Student: The target is a bacterial CdiA-CT RNase A domain-containing protein from unclassified Cyanobacteriota, possibly just one domain of it.

Target sequence: MDTTYSKGEPLHRVLQKEICVSPIQINNVPANHRGFEMLTHLHQFLAQRVRFFVFLSSMPILGFAVSQPTFAQCIPANFPPNWLQAQEQAGGHTIARHVGWTNQQLVNRLTNSPQISNASTYTNLQSATTTIPAALSSHRNNLNNWASNPNVPVGATRAVDYSVGQVVGRVAFRQPTLKNIRNSTNLRAVVRKISTTGECLLLTSYPTLNEY

Starting 93-residue minibinder: MEEKFNSAIERFFNNDGLEDIVAKFKKKGGEINLLTFIDKIEKYLLSILPDYREAVKKAIKRLRKIVEKKKPDVSIKEFYKLIDKFLEEYFNY

The two are predicted to dock like this:
């Protein structure tokens, strides 16, 4: 399932089995020299605590085992209990908007937000906390490489898709009626790069009907 | 058909293509001219999604409406905030 190198399969290629849209994005294009680089200064300072020609004394000032920031901080190797709740507290919207909604609440969302084409929900919190980590783990290398790329600006987002193989929630559509609600076995997760060292936030995640 | 288009365009705006356009066309100094940039995005999407011309125009019309009262030049951070608003208003966020 890992066709998604750093940015994953380009939209062009997904659509070209239907509609083809390339290119493959293998370049880490330097995009942001401005505005977002000030966070880098703080991290550079921490990484460079030592370096001295004045190292005339013995080694006791060497609390300087310099720890380089690791580049793989976007998706953790292990997901702690309550990881999803921590994402929500830090600014994500998955639980508030996409967990445990009733069919009537999905219909109400479609009614109140005429611009969206569907509304969806994980069955419950356990469904979300079980399946979102699996989706992110299946894309871990792609997401970590993307977020550690210094040319990806802080604030950028990346979406990944995942087929779970079992029902995770429901999707309500406007057509043919607002009561067109279908079970879903797929999900999308959207992460945001939140630091120059490659840390991420789960911005949102929701069930989908197709893996793209 | 609509779901496939929505997924593709959503992934584009979640930087599955957008970041390359930002890198190529931002001005020196790291700012983006909003109207010029949206025109470039629209032209690109129309060229690669010819069977979805009306759907592309609808999505871009919504994006233009979101930016219509903003300053013409914005920082990258402000630009991505506008994209986040577009994604929330147009998609299932």
């Amino acid at each position: 399932m890992d066709t998604t190198y750093s940015k994953g399969e380009p939209l062009h290629r997904v659509l070209q089995k239907e509609i083809c849209v390339s290119p493959i994005q293998i370049n880490n294009v330097p995009a942001n020299h401005r505005g977002f680089e000030m966070l880098t200064h703080l991290h550079q300072f921490l990484a460079q605590r030592v370096r001295f020609f004045v190292f005339l004394s013995s080694m006791p000032i060497l609390g300087f085992a310099v720890s380089q920031p690791t580049f793989a901080q976007c998706i953790p190797a292990n997901f702690p209990p309550n990881w999803l709740q921590a994402q929500e507290q830090a600014g994500g919207h998955t639980i508030a908007r996409h967990v445990g909604w009733t069919n009537q609440q999905l219909v109400n969302r479609l009614t109140n937000s005429p611009q969206i084409s569907n509304a969806s929900t994980y069955t419950n919190l356990q469904s979300a906390t079980t399946t979102i980590p699996a989706a992110l783990s299946s894309h871990r290398n792609n997401l970590n490489n993307w977020a550690s790329n210094p040319n990806v600006p802080v604030g950028a987002t990346r979406a990944v898709d995942y087929s779970v193989g079992q029902v995770v929630g429901r999707v309500a559509f406007r057509q043919p009626t607002l009561k067109n609600i279908r079970n879903s076995t797929n999900l999308r997760a959207v992460v945001r790069k939140i630091s120059t060292t490659g840390e991420c936030l789960l911005l949102t995640s929701y069930p989908t009907l197709n893996e793209y | 058909m609509e779901e496939k288009f929505n997924s593709a365009i959503e992934r584009f705006f979640n930087n599955d293509g957008l970041e390359d356009i930002v890198a190529k066309f931002k001005k020196k100094g790291g700012e983006i001219n909003l109207l010029t940039f949206i025109d470039k995005i629209e032209k690109y999407l129309l060229s690669i999604l010819p069977d979805y011309r009306e759907a592309v125009k609808k999505a871009i019309k919504r994006l233009r409406k979101i930016v219509e009262k903003k300053k013409p030049d914005v920082s990258i951070k402000e630009f991505y905030k506008l994209i986040d608003k577009f994604l929330e208003e147009y998609f299932n966020y």

Where does the binder sit?

Tutor: Its first and fourth helices and tail cover target strands bearing T157, R188, V190 and Y206, along with nearby loops and helices. All structures and binding outcomes here are computational estimates, with nothing measured.

Student: Each mutant alters the binder's parent sequence, the best so far. What about N15D/I76S/Y80M?

Tutor: N15 grazes target T157 and R158, while I76 and Y80 rest against target P153, with Y80 also covering G155 and A156. The mutant ranks far lower and cannot be placed reliably. Lost hydrophobic cover may contribute, though no mutation is isolated.

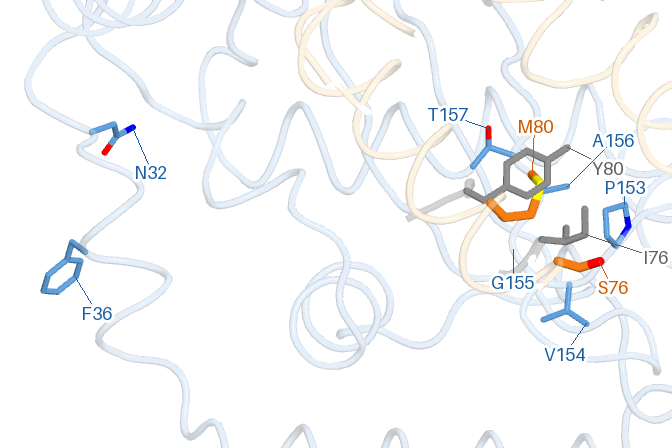
Y80M and I76S near target P153, G155 and A156, with old side chains gray, new ones orange and target residues blue. The close-ups each come from a single predicted structure, whose polar contacts are dashed; only those that persist from model to model count as bonds in the text.

Student: And E3K/K4Q/D16N?

Tutor: E3 brushes target F173, N210 and Y212, K4 lies against Y212, and D16 skims target G8. These mutations are predicted to weaken binding greatly. The placement becomes uncertain, leaving the cause unclear.

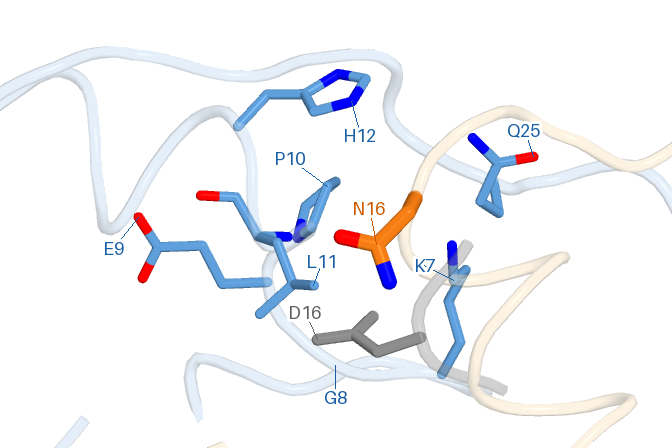
D16N near target K7 and G8, overlaid on the parent's pose.

Student: What does N14E/K26Y/Y93I do?

Tutor: N14 hydrogen-bonds to target T157 and the R158 backbone, and K26 has no lasting contact. Y93 lies on target V190, T204 and Y206, its backbone bonding to R109. The mutant comes out behind in the prediction, without a dependable pose. Losing either the amide or the ring could be responsible.

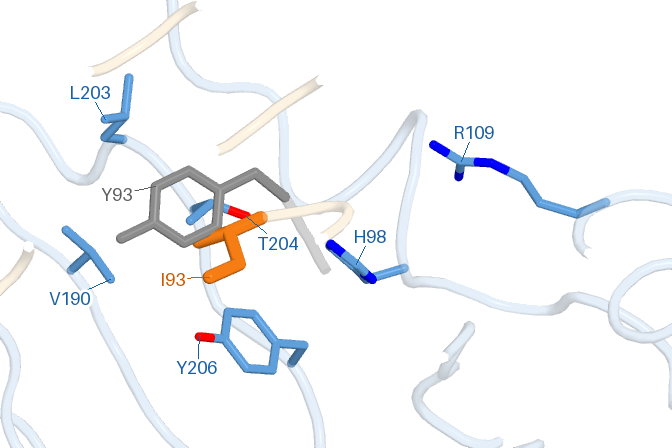
Y93I near target V190, T204 and Y206.

Student: How about F13Y/K77R/E88L?

Tutor: F13 just reaches target T157, K77 has no regular partner, and E88 forms a salt bridge with target R97. The combination is predicted to destabilize the complex severely, and no clear arrangement emerges. Leucine cannot pair with arginine, which may be part of the cost.

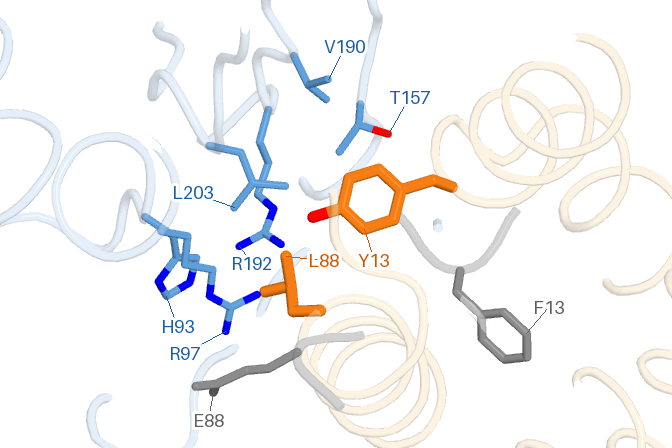
E88L and F13Y with target R97 and T157.

Student: And N14T/D16L/Y44N?

Tutor: N14 bonds to target T157 and R158, D16 skims target G8, and Y44 makes no sustained contact. This ranks much lower, with no trustworthy placement. Both mutants replacing N14 lose ground, suggesting it matters, but each carries other mutations.

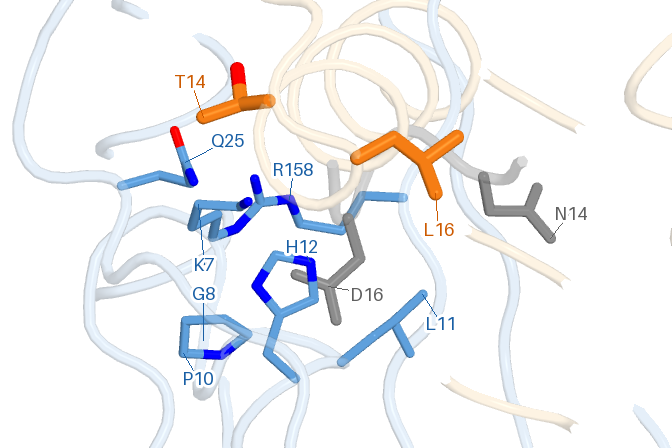
N14T and D16L with target R158 and G8, overlaid on the parent's pose.

Student: What about F91R alone?

Tutor: F91, in the tail, only grazes target I116. The mutant falls far behind in the prediction, its pose unresolved. So faint a contact doesn't explain that; perhaps the ring supports the binder's own fold.

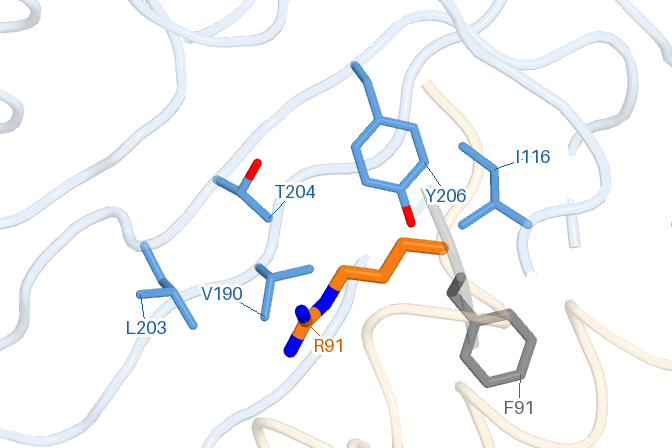
F91R near target I116, overlaid on the parent's pose.

Student: And I48W?

Tutor: I48, in helix 2, has no consistent target contact. The ranking is about level. Although the binder sits differently, tryptophan finds no steady partner either, so its bulk apparently adds nothing.

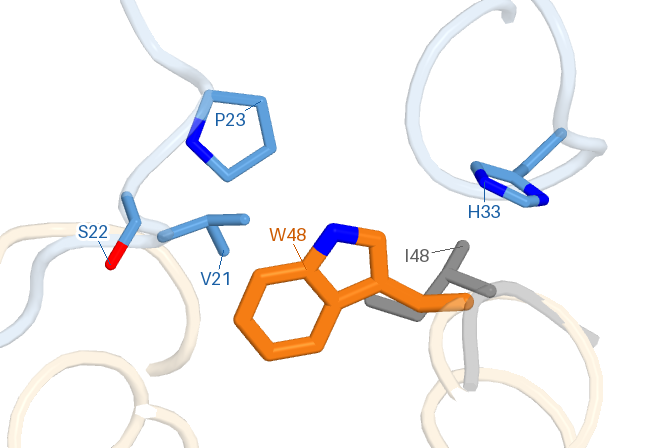
I48W with target V21, S22 and P23, the old binder overlaid on the new pose.

Student: What happens with K4L?

Tutor: K4, in helix 1, lies against target Y212. Leucine is predicted to weaken binding, and the pose becomes doubtful. Glutamine also appears in a losing mutant, so lysine's reach or charge may matter to this parent.

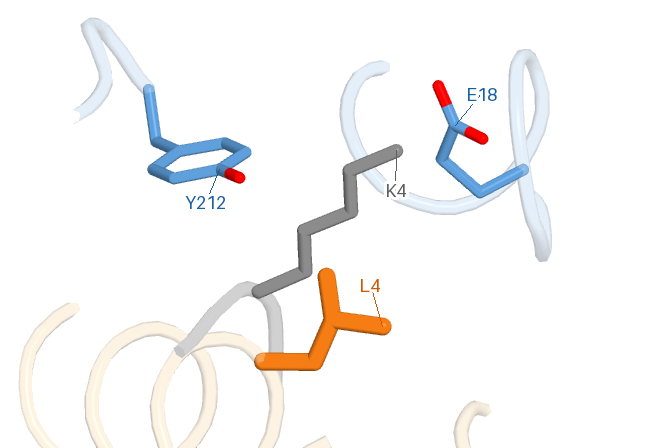
K4L near target E18 and Y212, overlaid on the parent's pose.

Student: And E3Y?

Tutor: E3, also in helix 1, only brushes target F173, N210 and Y212. Tyrosine is predicted to strengthen binding greatly, and this becomes the parent sequence. Y3 nestles against target N118, F173 and L209 and hydrogen-bonds to the L209 backbone. Its ring probably covers nonpolar surface that suits glutamate poorly. The binder shifts, adding contacts with target S117 and Q115 while losing N14's backbone bond to R158.

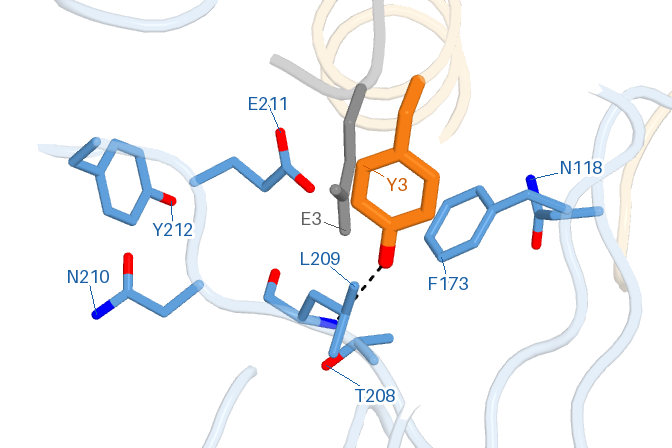
E3Y near target N118, F173 and L209.

Student: On that parent, what does K40E do?

Tutor: K40, in helix 2, has no stable target partner. Predicted binding is essentially unchanged. The pose moves, but glutamate is equally unengaged, probably making the charge unimportant.

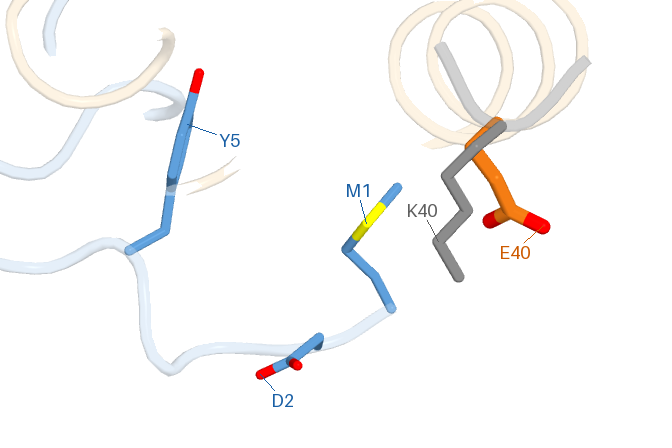
K40E with target M1, D2 and Y5.

Student: And R11K?

Tutor: R11, in helix 1, pairs with target D161 while lying against the similarly charged R188. The mutant ranks about the same. Lysine preserves both the attraction and the likely repulsion, so either base seems to serve.

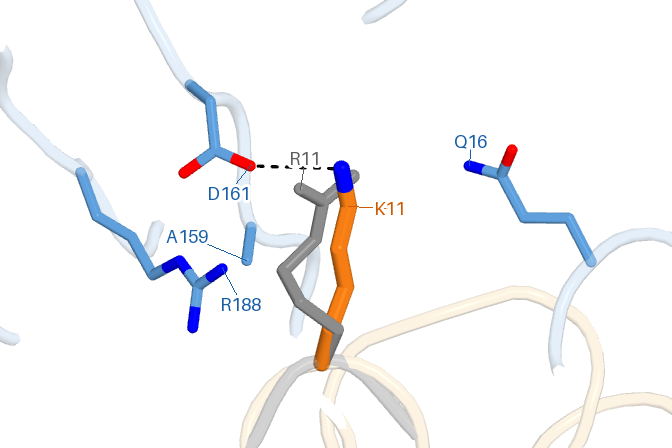
R11K near target D161 and R188, the old binder overlaid on the new pose.

Student: How does E19I/K43E/Y93F fare?

Tutor: E19 hydrogen-bonds to target W146, and K43 lacks a steady contact. Y93 rests on target V190, L203 and T204, its backbone bonding to H93, H98 and T204. The prediction is roughly a tie. I19 moves onto target V152, P153 and A156, E43 stays unengaged, and F93 keeps the ring's packing. The hydroxyl looks dispensable, though the mutations could offset each other.

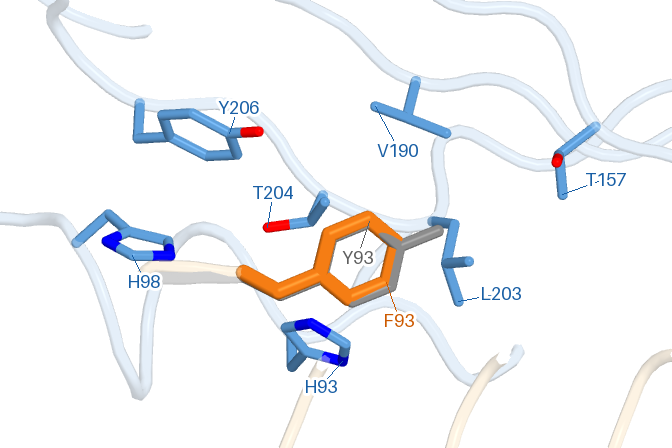
Y93F near target V190, L203 and T204.

Student: What about E10Y?

Tutor: E10, in helix 1, makes a salt bridge with target R188 and a hydrogen bond to Y206. Tyrosine is predicted to destabilize the complex sharply. No reliable pose remains, probably because a bulky neutral ring cannot replace the carboxylate between those partners.

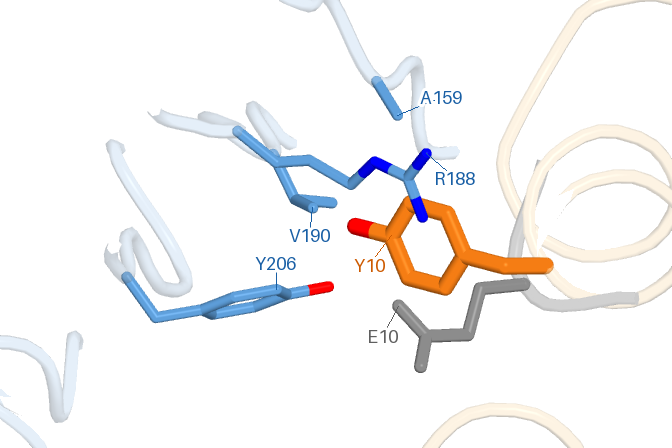
E10Y near target R188 and Y206, overlaid on the parent's pose.

Student: And N6Q?

Tutor: N6, in helix 1, hydrogen-bonds to target S117. The ranking hardly moves. Glutamine keeps that bond and adds packing, but binder E89 loses its bond to target Q115 and binder N92 gains one to R109. These changes may balance.

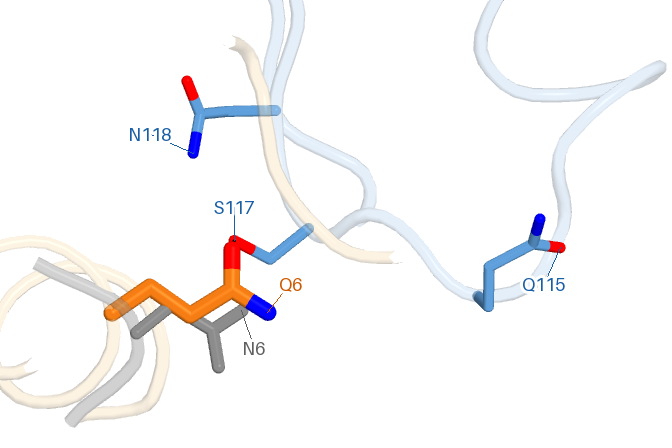
N6Q near target S117 and Q115.

Student: What does N6D/S7Q/N92D do?

Tutor: N6 bonds to target S117 and S7 to target R188, while N92 lies against target N118 and A119 and bonds to S120. The mutant comes out ahead in the prediction and becomes the parent sequence. D6 keeps its bond, Q7 reaches target N210 and Y212, and D92 adds a salt bridge with target R109 to its existing contacts. Binder R11 also leaves target D161 and R188. The added charge pair is a plausible benefit, but no mutation earns individual credit.

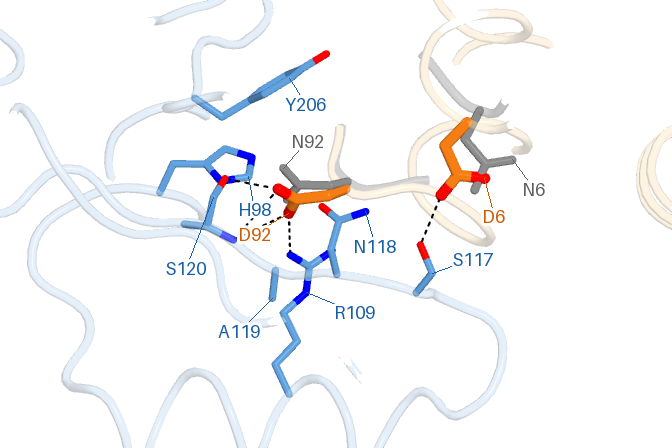
N92D and N6D near target R109, S120 and S117.

Student: And R11K/D84T/Y93F?

Tutor: R11 now leans on target Y212, D84 pairs with target R192, and Y93 covers target V190, L203, T204 and Y206. Predicted binding stays about the same, so the parent stands. K11 pairs with target D161 near R188, T84 hydrogen-bonds to R192 and touches L203, and F93 retains most of the packing. These exchanges may roughly cancel.

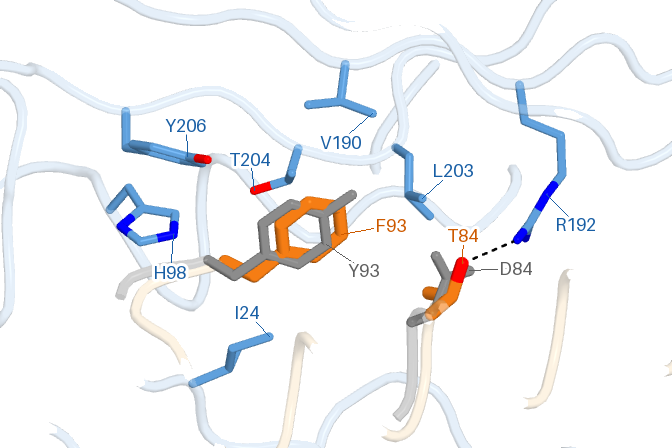
Y93F and D84T near target V190, L203 and R192.

Student: Which design is best overall?

Tutor: The one carrying E3Y/N6D/S7Q/N92D, which ranks far above the start and has a confidently predicted interface.

Final sequence: MEYKFDQAIERFFNNDGLEDIVAKFKKKGGEINLLTFIDKIEKYLLSILPDYREAVKKAIKRLRKIVEKKKPDVSIKEFYKLIDKFLEEYFDY

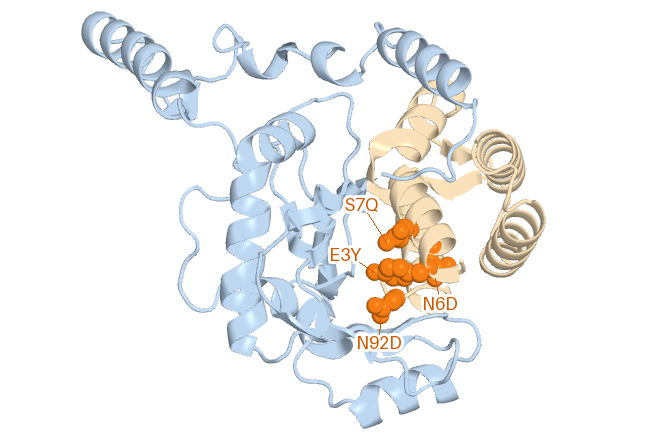
The final complex, with the target pale blue, the binder pale orange and side chains differing from the start as orange spheres.

Student: So what does this target want from a binder?

Tutor: The predictions most clearly favor tyrosine at binder position 3, against target F173 and L209, and glutamate at 10, between target R188 and Y206. Evidence from combined mutations supports an aromatic ring at 93 over target V190, aspartate at 92 beside target R109, and polar residues at 6 and 7 for target S117 and N210. It also suggests keeping binder N14 for target T157, and hydrophobic I76 and Y80 over target P153 to A156.

Position 11 accepts either arginine or lysine, and the helix 2 mutations at 40 and 48 offer no predicted gain. The predictions argue against tyrosine at 10, leucine at 4 and arginine at 91, where even a residue with little target contact appears to matter.